# Designing a minibinder against a Vagococcus recombinase family protein

The target is a recombinase family protein from Vagococcus.

Target sequence: MTKYGYVRKGFPTSEKDQLTGILSYGCDEVFLEAHSLMEFRELDILLSVLKMGDVLVVTNLKVFGKKFQGLRSLIDLCRDKQVQLISLEDQLDSNKAYDFFDLLDLLGRIDFACRSERTKQQIQLSREIGQTIGRPAIDKKKIERIYYLYHDKKWAMRKIATECDVSLGSVYKYIHQEAPCQKKESVG

Starting binder sequence: NPEEWARVFIFAGKMYEHAMRRAEEEEKEVGEEERAAVVRYYMERFRRQVSRIIEIFEESERQ

A model of the two together, with the target as the first chain:
Amino acid sequence: MTKYGYVRKGFPTSEKDQLTGILSYGCDEVFLEAHSLMEFRELDILLSVLKMGDVLVVTNLKVFGKKFQGLRSLIDLCRDKQVQLISLEDQLDSNKAYDFFDLLDLLGRIDFACRSERTKQQIQLSREIGQTIGRPAIDKKKIERIYYLYHDKKWAMRKIATECDVSLGSVYKYIHQEAPCQKKESVG
Amino acid sequence: NPEEWARVFIFAGKMYEHAMRRAEEEEKEVGEEERAAVVRYYMERFRRQVSRIIEIFEESERQ
Repeated sequence: MTKYGYVRKGFPTSEKDQLTGILSYGCDEVFLEAHSLMEFRELDILLSVLKMGDVLVVTNLKVFGKKFQGLRSLIDLCRDKQVQLISLEDQLDSNKAYDFFDLLDLLGRIDFACRSERTKQQIQLSREIGQTIGRPAIDKKKIERIYYLYHDKKWAMRKIATECDVSLGSVYKYIHQEAPCQKKESVG
Repeated sequence: NPEEWARVFIFAGKMYEHAMRRAEEEEKEVGEEERAAVVRYYMERFRRQVSRIIEIFEESERQ
């Protein structure tokens, strides 16, 4: 039985505030996600290691960066695996009962906040991509390395940008495109 | 703040133990040639996570 913390850089609160809550709760391990609401690498790893009886702790449900449909899917996964979900600032524990209208209001606020922040981040990313317009094309090998580091090695986008000496906007662009090598193989 | 740093240190020890446990579990599921890569993956991940936590608390001390 393991208690896992999950933290997202800078949303809805600072990493320090989130970590302080996670450490005070007494978690055994923490997963630290990047700021981008389009990135879920750490969350995917966390969800893959969850076992029956584990506890998943966040300071706020907004930390997952999921709009309503994605949050519903995460809740279903926790229920199916019998994982207890706790949100410290929301004062939620999946093992407790709550007022129906309070829960609806909370879910509405979470959905709105995640939609608003995703839009804000997409606008900021578009500006960053615009700043790189007119640069020479990145060679195919570097694009393949970016894709590999993100999808296979599960590196965060900012780390990839630093390691590959490219902008964050370039990393975002290439990891959200189809695989650089789009050769279809016949199933044998 | 010494209390905060004490909590960070204790938590890093827990993370090391969990990283080692997961490496040992995955080593059993792979061939001998892949074992070093498995250990390297979990140790690199542990080191990055701890470094990030330390950075977060250092940055907060600068205001």

All structures and binding effects below are computed, and only experiments could confirm them.

## 1. E4D and F11H

With E4D and F11H together, predicted binding is essentially unchanged. Binder Asp4 keeps the salt bridge to target Lys16. Binder Phe11 lies against target Leu23 and Cys27 through Val30, whereas His11 touches only Leu23 and hydrogen-bonds to its backbone. That bond may offset the lost packing. The starting design remains the running best.

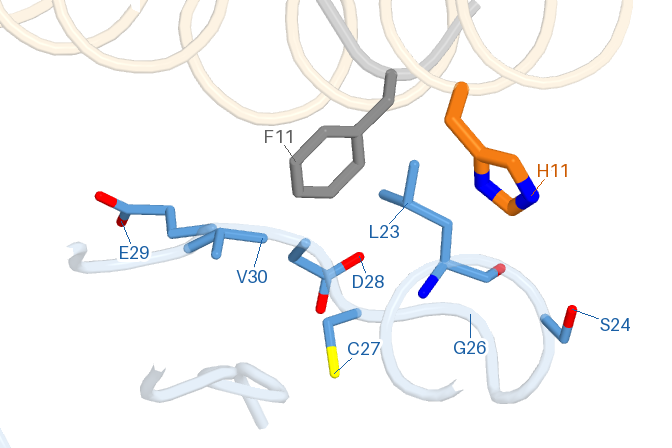
F11H beside target Leu23 and Cys27 through Val30, with the old side chain gray, the new one orange and target residues blue. In every panel, a dashed line is a polar contact in that particular model; the text goes by what most predictions agree on, which may be fewer bonds.

## 2. E25D and R48Y

The pair E25D and R48Y is predicted to be neutral and is not kept. Binder Glu25 only grazes target Lys51, and Asp25, Arg48 and Tyr48 make no lasting target contact, so there is probably little to gain or lose.

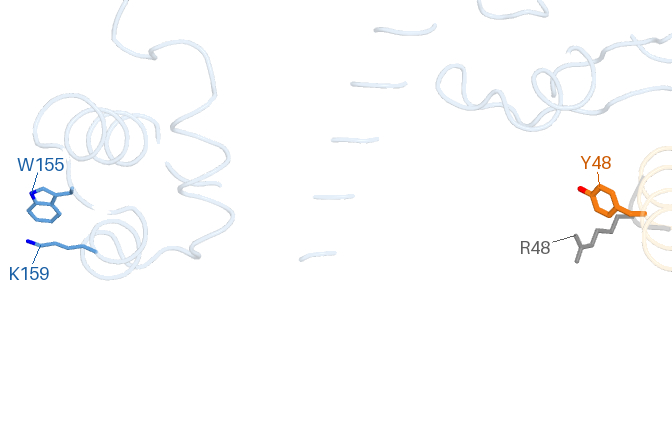
R48Y with target Trp155 and Lys159.

## 3. Y16R and Y41R

Predicted binding is greatly improved by Y16R and Y41R, and this variant becomes the running best. The contacts do not explain why. Binder Tyr16, in helix 1, has no persistent target partner, Tyr41 in helix 2 merely brushes target Ile45, and neither arginine settles against the target. The gain cannot be assigned to either replacement alone.

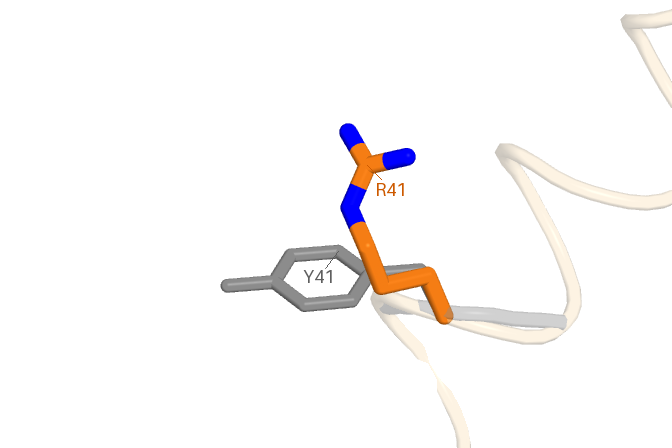
Y41R, with the old binder laid onto the new pose and no target residue near enough to draw.

## 4. F11L

F11L is predicted to stabilize the complex and is carried forward. The smaller side chain in helix 1 keeps target Leu23, Glu29 and Val30 but gives up Cys27 and Asp28. Binder Lys14 now lies against target Asp28 and forms a salt bridge with it, while binder Met15 gains contact with target Glu29. Leucine may cover the hydrophobic patch while letting its neighbors fit better.

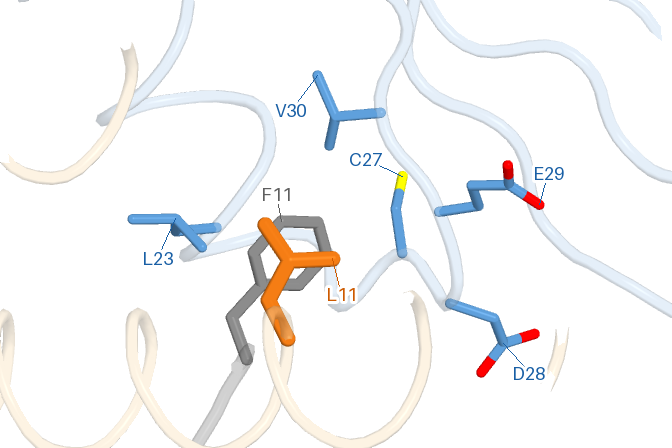
F11L with target Leu23 and Cys27 through Val30.

## 5. M15K

M15K is computed to be unfavorable. Like methionine, binder Lys15 rests on target Glu29, and it adds a salt bridge there and a hydrogen bond to the target Val30 backbone. However, binder Arg22 loses its links to target Tyr4 and Glu29. The new polar bonds may not repay the cost of stripping water from lysine, and Met15 stays.

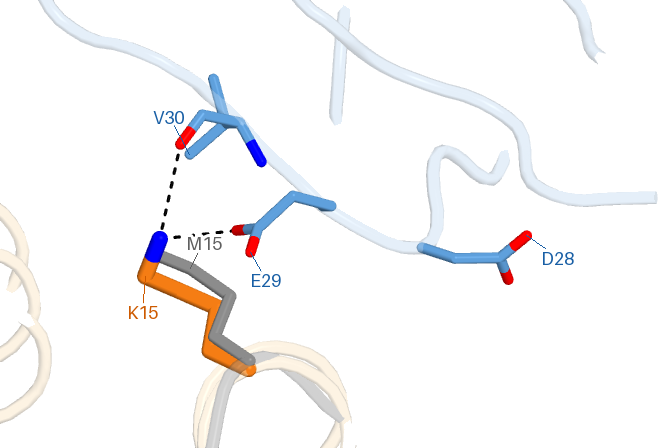
M15K beside target Asp28, Glu29 and Val30.

## 6. R22Y

With R22Y, predicted binding is reduced. Binder Arg22, in helix 1, hydrogen-bonds to target Tyr4, pairs with Glu29 and touches Val49. Tyrosine retains Val49 and both contacts and hydrogen-bonds to Glu29, but lacks the charge and the Tyr4 bond. A flexible cation seems to suit this spot better, and arginine is retained.

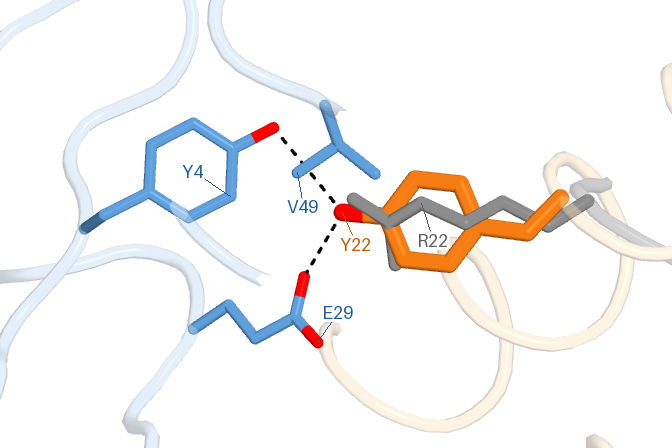
R22Y with target Tyr4, Glu29 and Val49.

## 7. R45K

R45K is predicted to be deleterious and is dropped. Binder Arg45, in helix 2, lies across target Phe31 and Ile45 while forming a salt bridge with Glu42. Lysine keeps only the salt bridge, and binder Gln49 loses its hydrogen bond to the target Leu32 backbone. Charge alone appears insufficient, perhaps because lysine lacks arginine's broad, flat end.

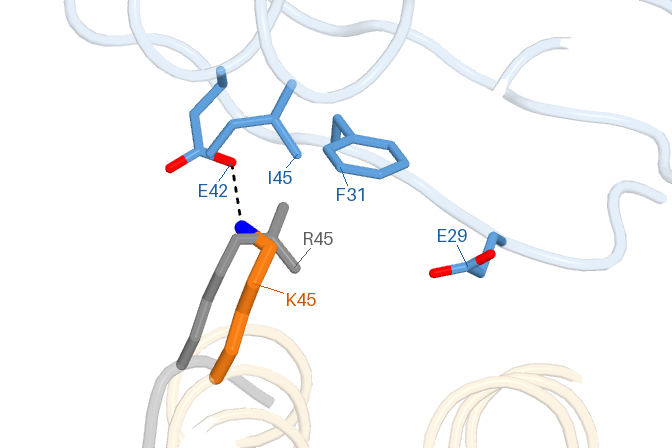
R45K with target Phe31, Glu42 and Ile45.

## 8. M15K and R45I

Combining M15K with R45I is predicted to be very harmful, and neither is kept. The binder cannot be placed reliably, so its new contacts are unknown. M15K is already unfavorable alone, and isoleucine cannot pair with target Glu42, but its share of the loss is uncertain.

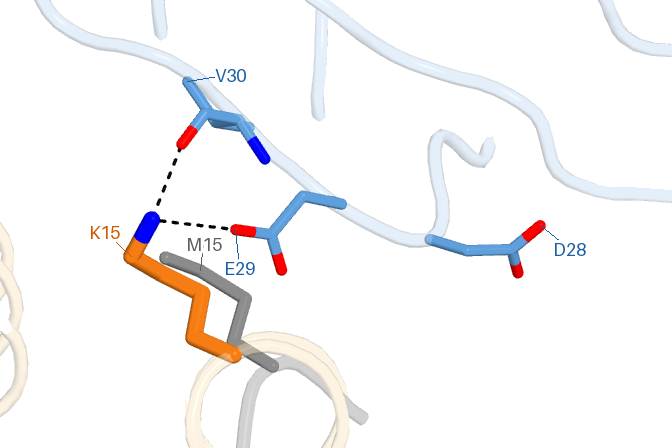
M15K with target Asp28, Glu29 and Val30.

## 9. E4R and R22I

E4R and R22I are predicted to destabilize the complex strongly, so the running best stands. Binder Arg4 puts a positive charge near target Lys16, where glutamate offers a salt bridge. Binder Ile22 still touches target Val49 but cannot hydrogen-bond to Tyr4 or pair with Glu29. Either change could contribute.

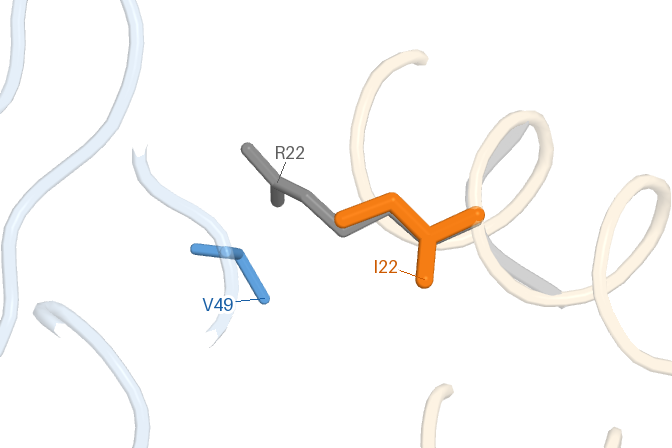
R22I near target Val49, with the old binder laid onto the new pose.

## 10. E4G and R45K

Predicted binding is sharply reduced by E4G with R45K, and the pair is discarded. Binder Gly4 loses the salt bridge to target Lys16, and Lys45 again loses target Phe31 and Ile45. The drop exceeds that of R45K alone, suggesting that glycine adds a cost, through the missing charge or a less stable helix.

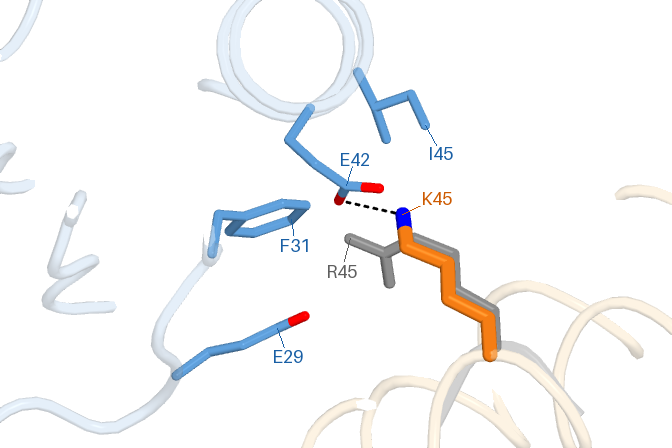
R45K beside target Phe31, Glu42 and Ile45.

## 11. R52D and S60M

Together, R52D and S60M are predicted to be harmless but bring no gain, and are not adopted. Binder Arg52 pairs with target Glu15 while sitting near the like-charged Lys9, and Asp52 pairs with Lys9 instead. Further along helix 2, Met60 keeps serine's contact with target Lys16 without the hydrogen bond. These trades may roughly cancel.

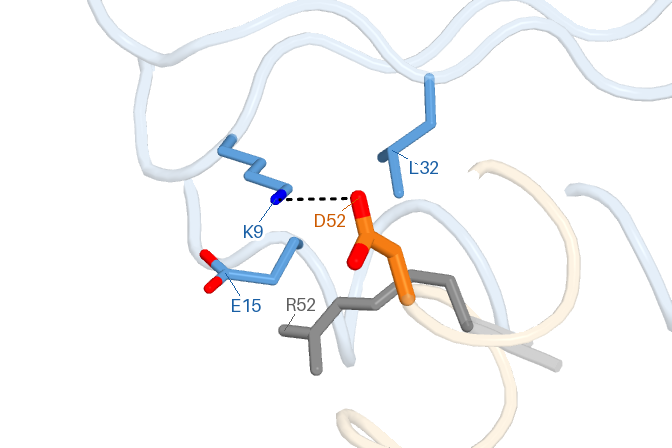
R52D with target Lys9, Glu15 and Leu32.

## 12. R45Y

R45Y leaves predicted binding about unchanged, and binder Arg45 stays. Tyrosine gives up target Phe31 and Ile45, but lies against Glu42 and hydrogen-bonds to it. Binder Gln49 also loses its hold on target Leu32. Set beside R45K, this suggests that a large, flat hydrogen-bond donor matters more here than positive charge.

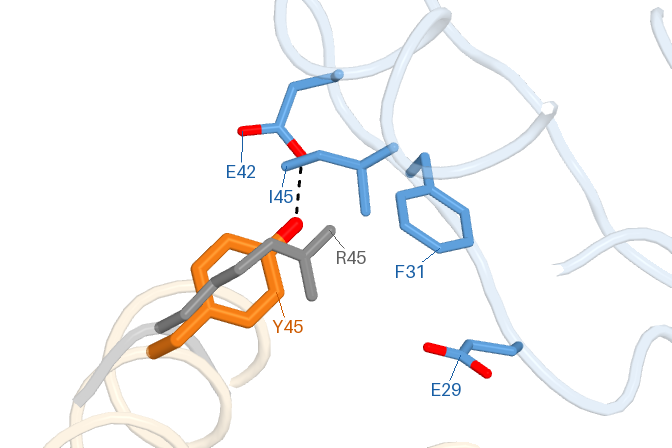
R45Y with target Phe31, Glu42 and Ile45.

## 13. M15Y

M15Y is computed to be highly unfavorable and is rejected. Binder Tyr15 keeps contact with target Glu29 and adds hydrogen bonds to the backbones of Asp28 and Val30, yet binder Ile53, on the other helix, loses target Leu32. The bulky ring may shift how the helices sit. As with lysine here, extra polar bonds do not bring better predicted binding.

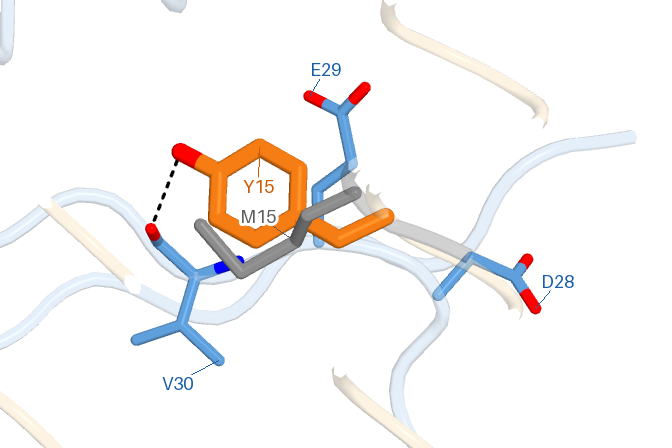
M15Y beside target Asp28, Glu29 and Val30.

## 14. K14R and F57D

The variant carrying K14R and F57D is predicted to be severely deleterious and is set aside. No dependable bound structure emerges. In the running best, binder Lys14 pairs with target Asp28, and binder Phe57 covers target Lys16, Leu19 and Leu23. A short carboxylate facing those leucines is a plausible problem, though this variant cannot separate the replacements.

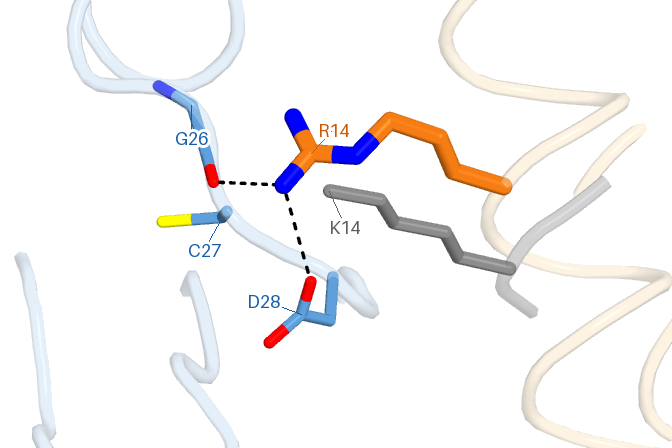
K14R with target Gly26, Cys27 and Asp28.

## 15. K14E

K14E is predicted to be harmful, so binder Lys14 is retained. Glutamate still touches target Asp28, but turns a salt bridge into a meeting of negative charges. Binder Leu11 also loses contact with target Glu29, and binder Arg22 its salt bridge there. Repulsion from this acidic stretch is the likely cause.

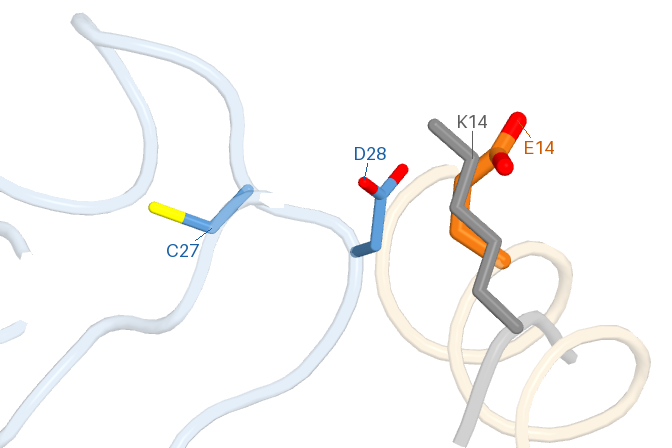
K14E with target Cys27 and Asp28.

## 16. K14R

On its own, K14R is predicted to be neutral and is not carried forward. Binder Arg14 rests on target Asp28 without the salt bridge. Binder Arg22 loses its bonds to target Tyr4 and Glu29, while binder His18 gains interactions with both, perhaps compensating. This result points to F57D as the main liability in variant 14.

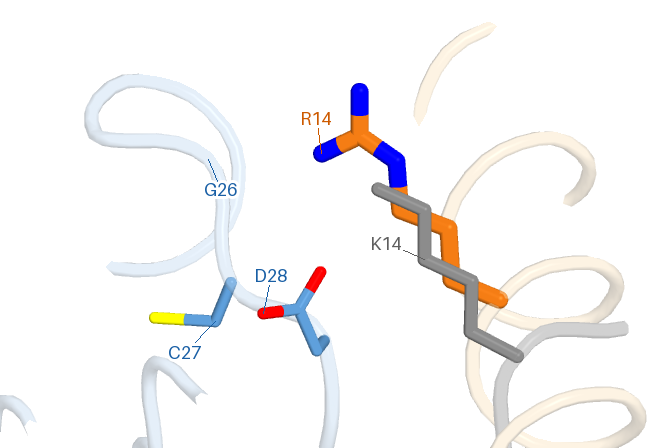
K14R beside target Gly26, Cys27 and Asp28.

## 17. H18A

H18A is predicted to be beneficial and joins the running best. Binder His18, in helix 1, touches target Thr2 and Glu29, whereas alanine keeps only Glu29. No new contact explains the gain. Alanine may help by favoring the helix or by removing a bulky polar group from the interface.

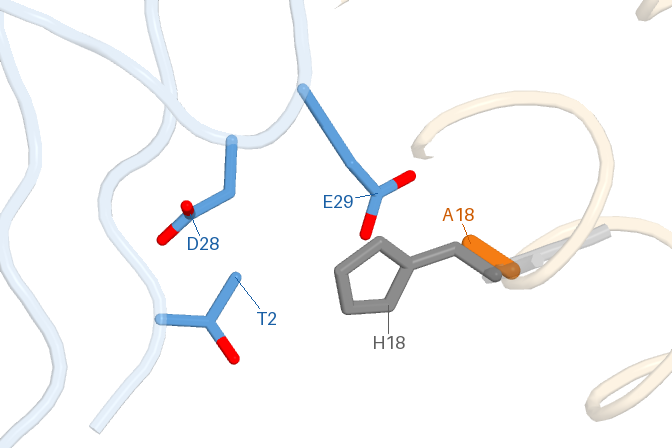
H18A with target Thr2, Asp28 and Glu29.

## The best design and what the target wants

The best design carries F11L, Y16R, H18A and Y41R. Its predicted binding is greatly improved over the start, and its interface is modelled with confidence.

Final binder sequence: NPEEWARVFILAGKMREAAMRRAEEEEKEVGEEERAAVVRRYMERFRRQVSRIIEIFEESERQ

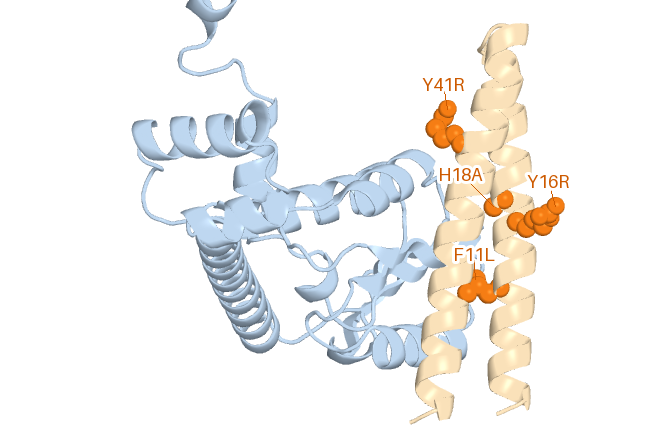
The whole final complex, with the target pale blue, the binder pale orange and side chains that differ from the start as orange spheres.

On binder helix 1, the predictions favor leucine at 11 against target Leu23 and Val30, and methionine at 15 and alanine at 18 against target Glu29. They also favor positive side chains around this acidic stretch: lysine or arginine at 14 for target Asp28, and arginine at 22 for target Tyr4 and Glu29. Binder Arg16 and Arg41 are favored as a pair, despite having no lasting target contact.

On helix 2, position 45 is predicted to do best with arginine or tyrosine facing target Glu42. Binder Ile53, Ile56 and Phe57 cover the hydrophobic surface around target Leu19 in the model, although none is tested alone.

The predictions argue against glutamate at binder position 14, lysine or tyrosine at 15, tyrosine at 22 and lysine at 45. Less directly, the paired replacements favor keeping an acidic residue at 4 for target Lys16 and a hydrophobic one at 57.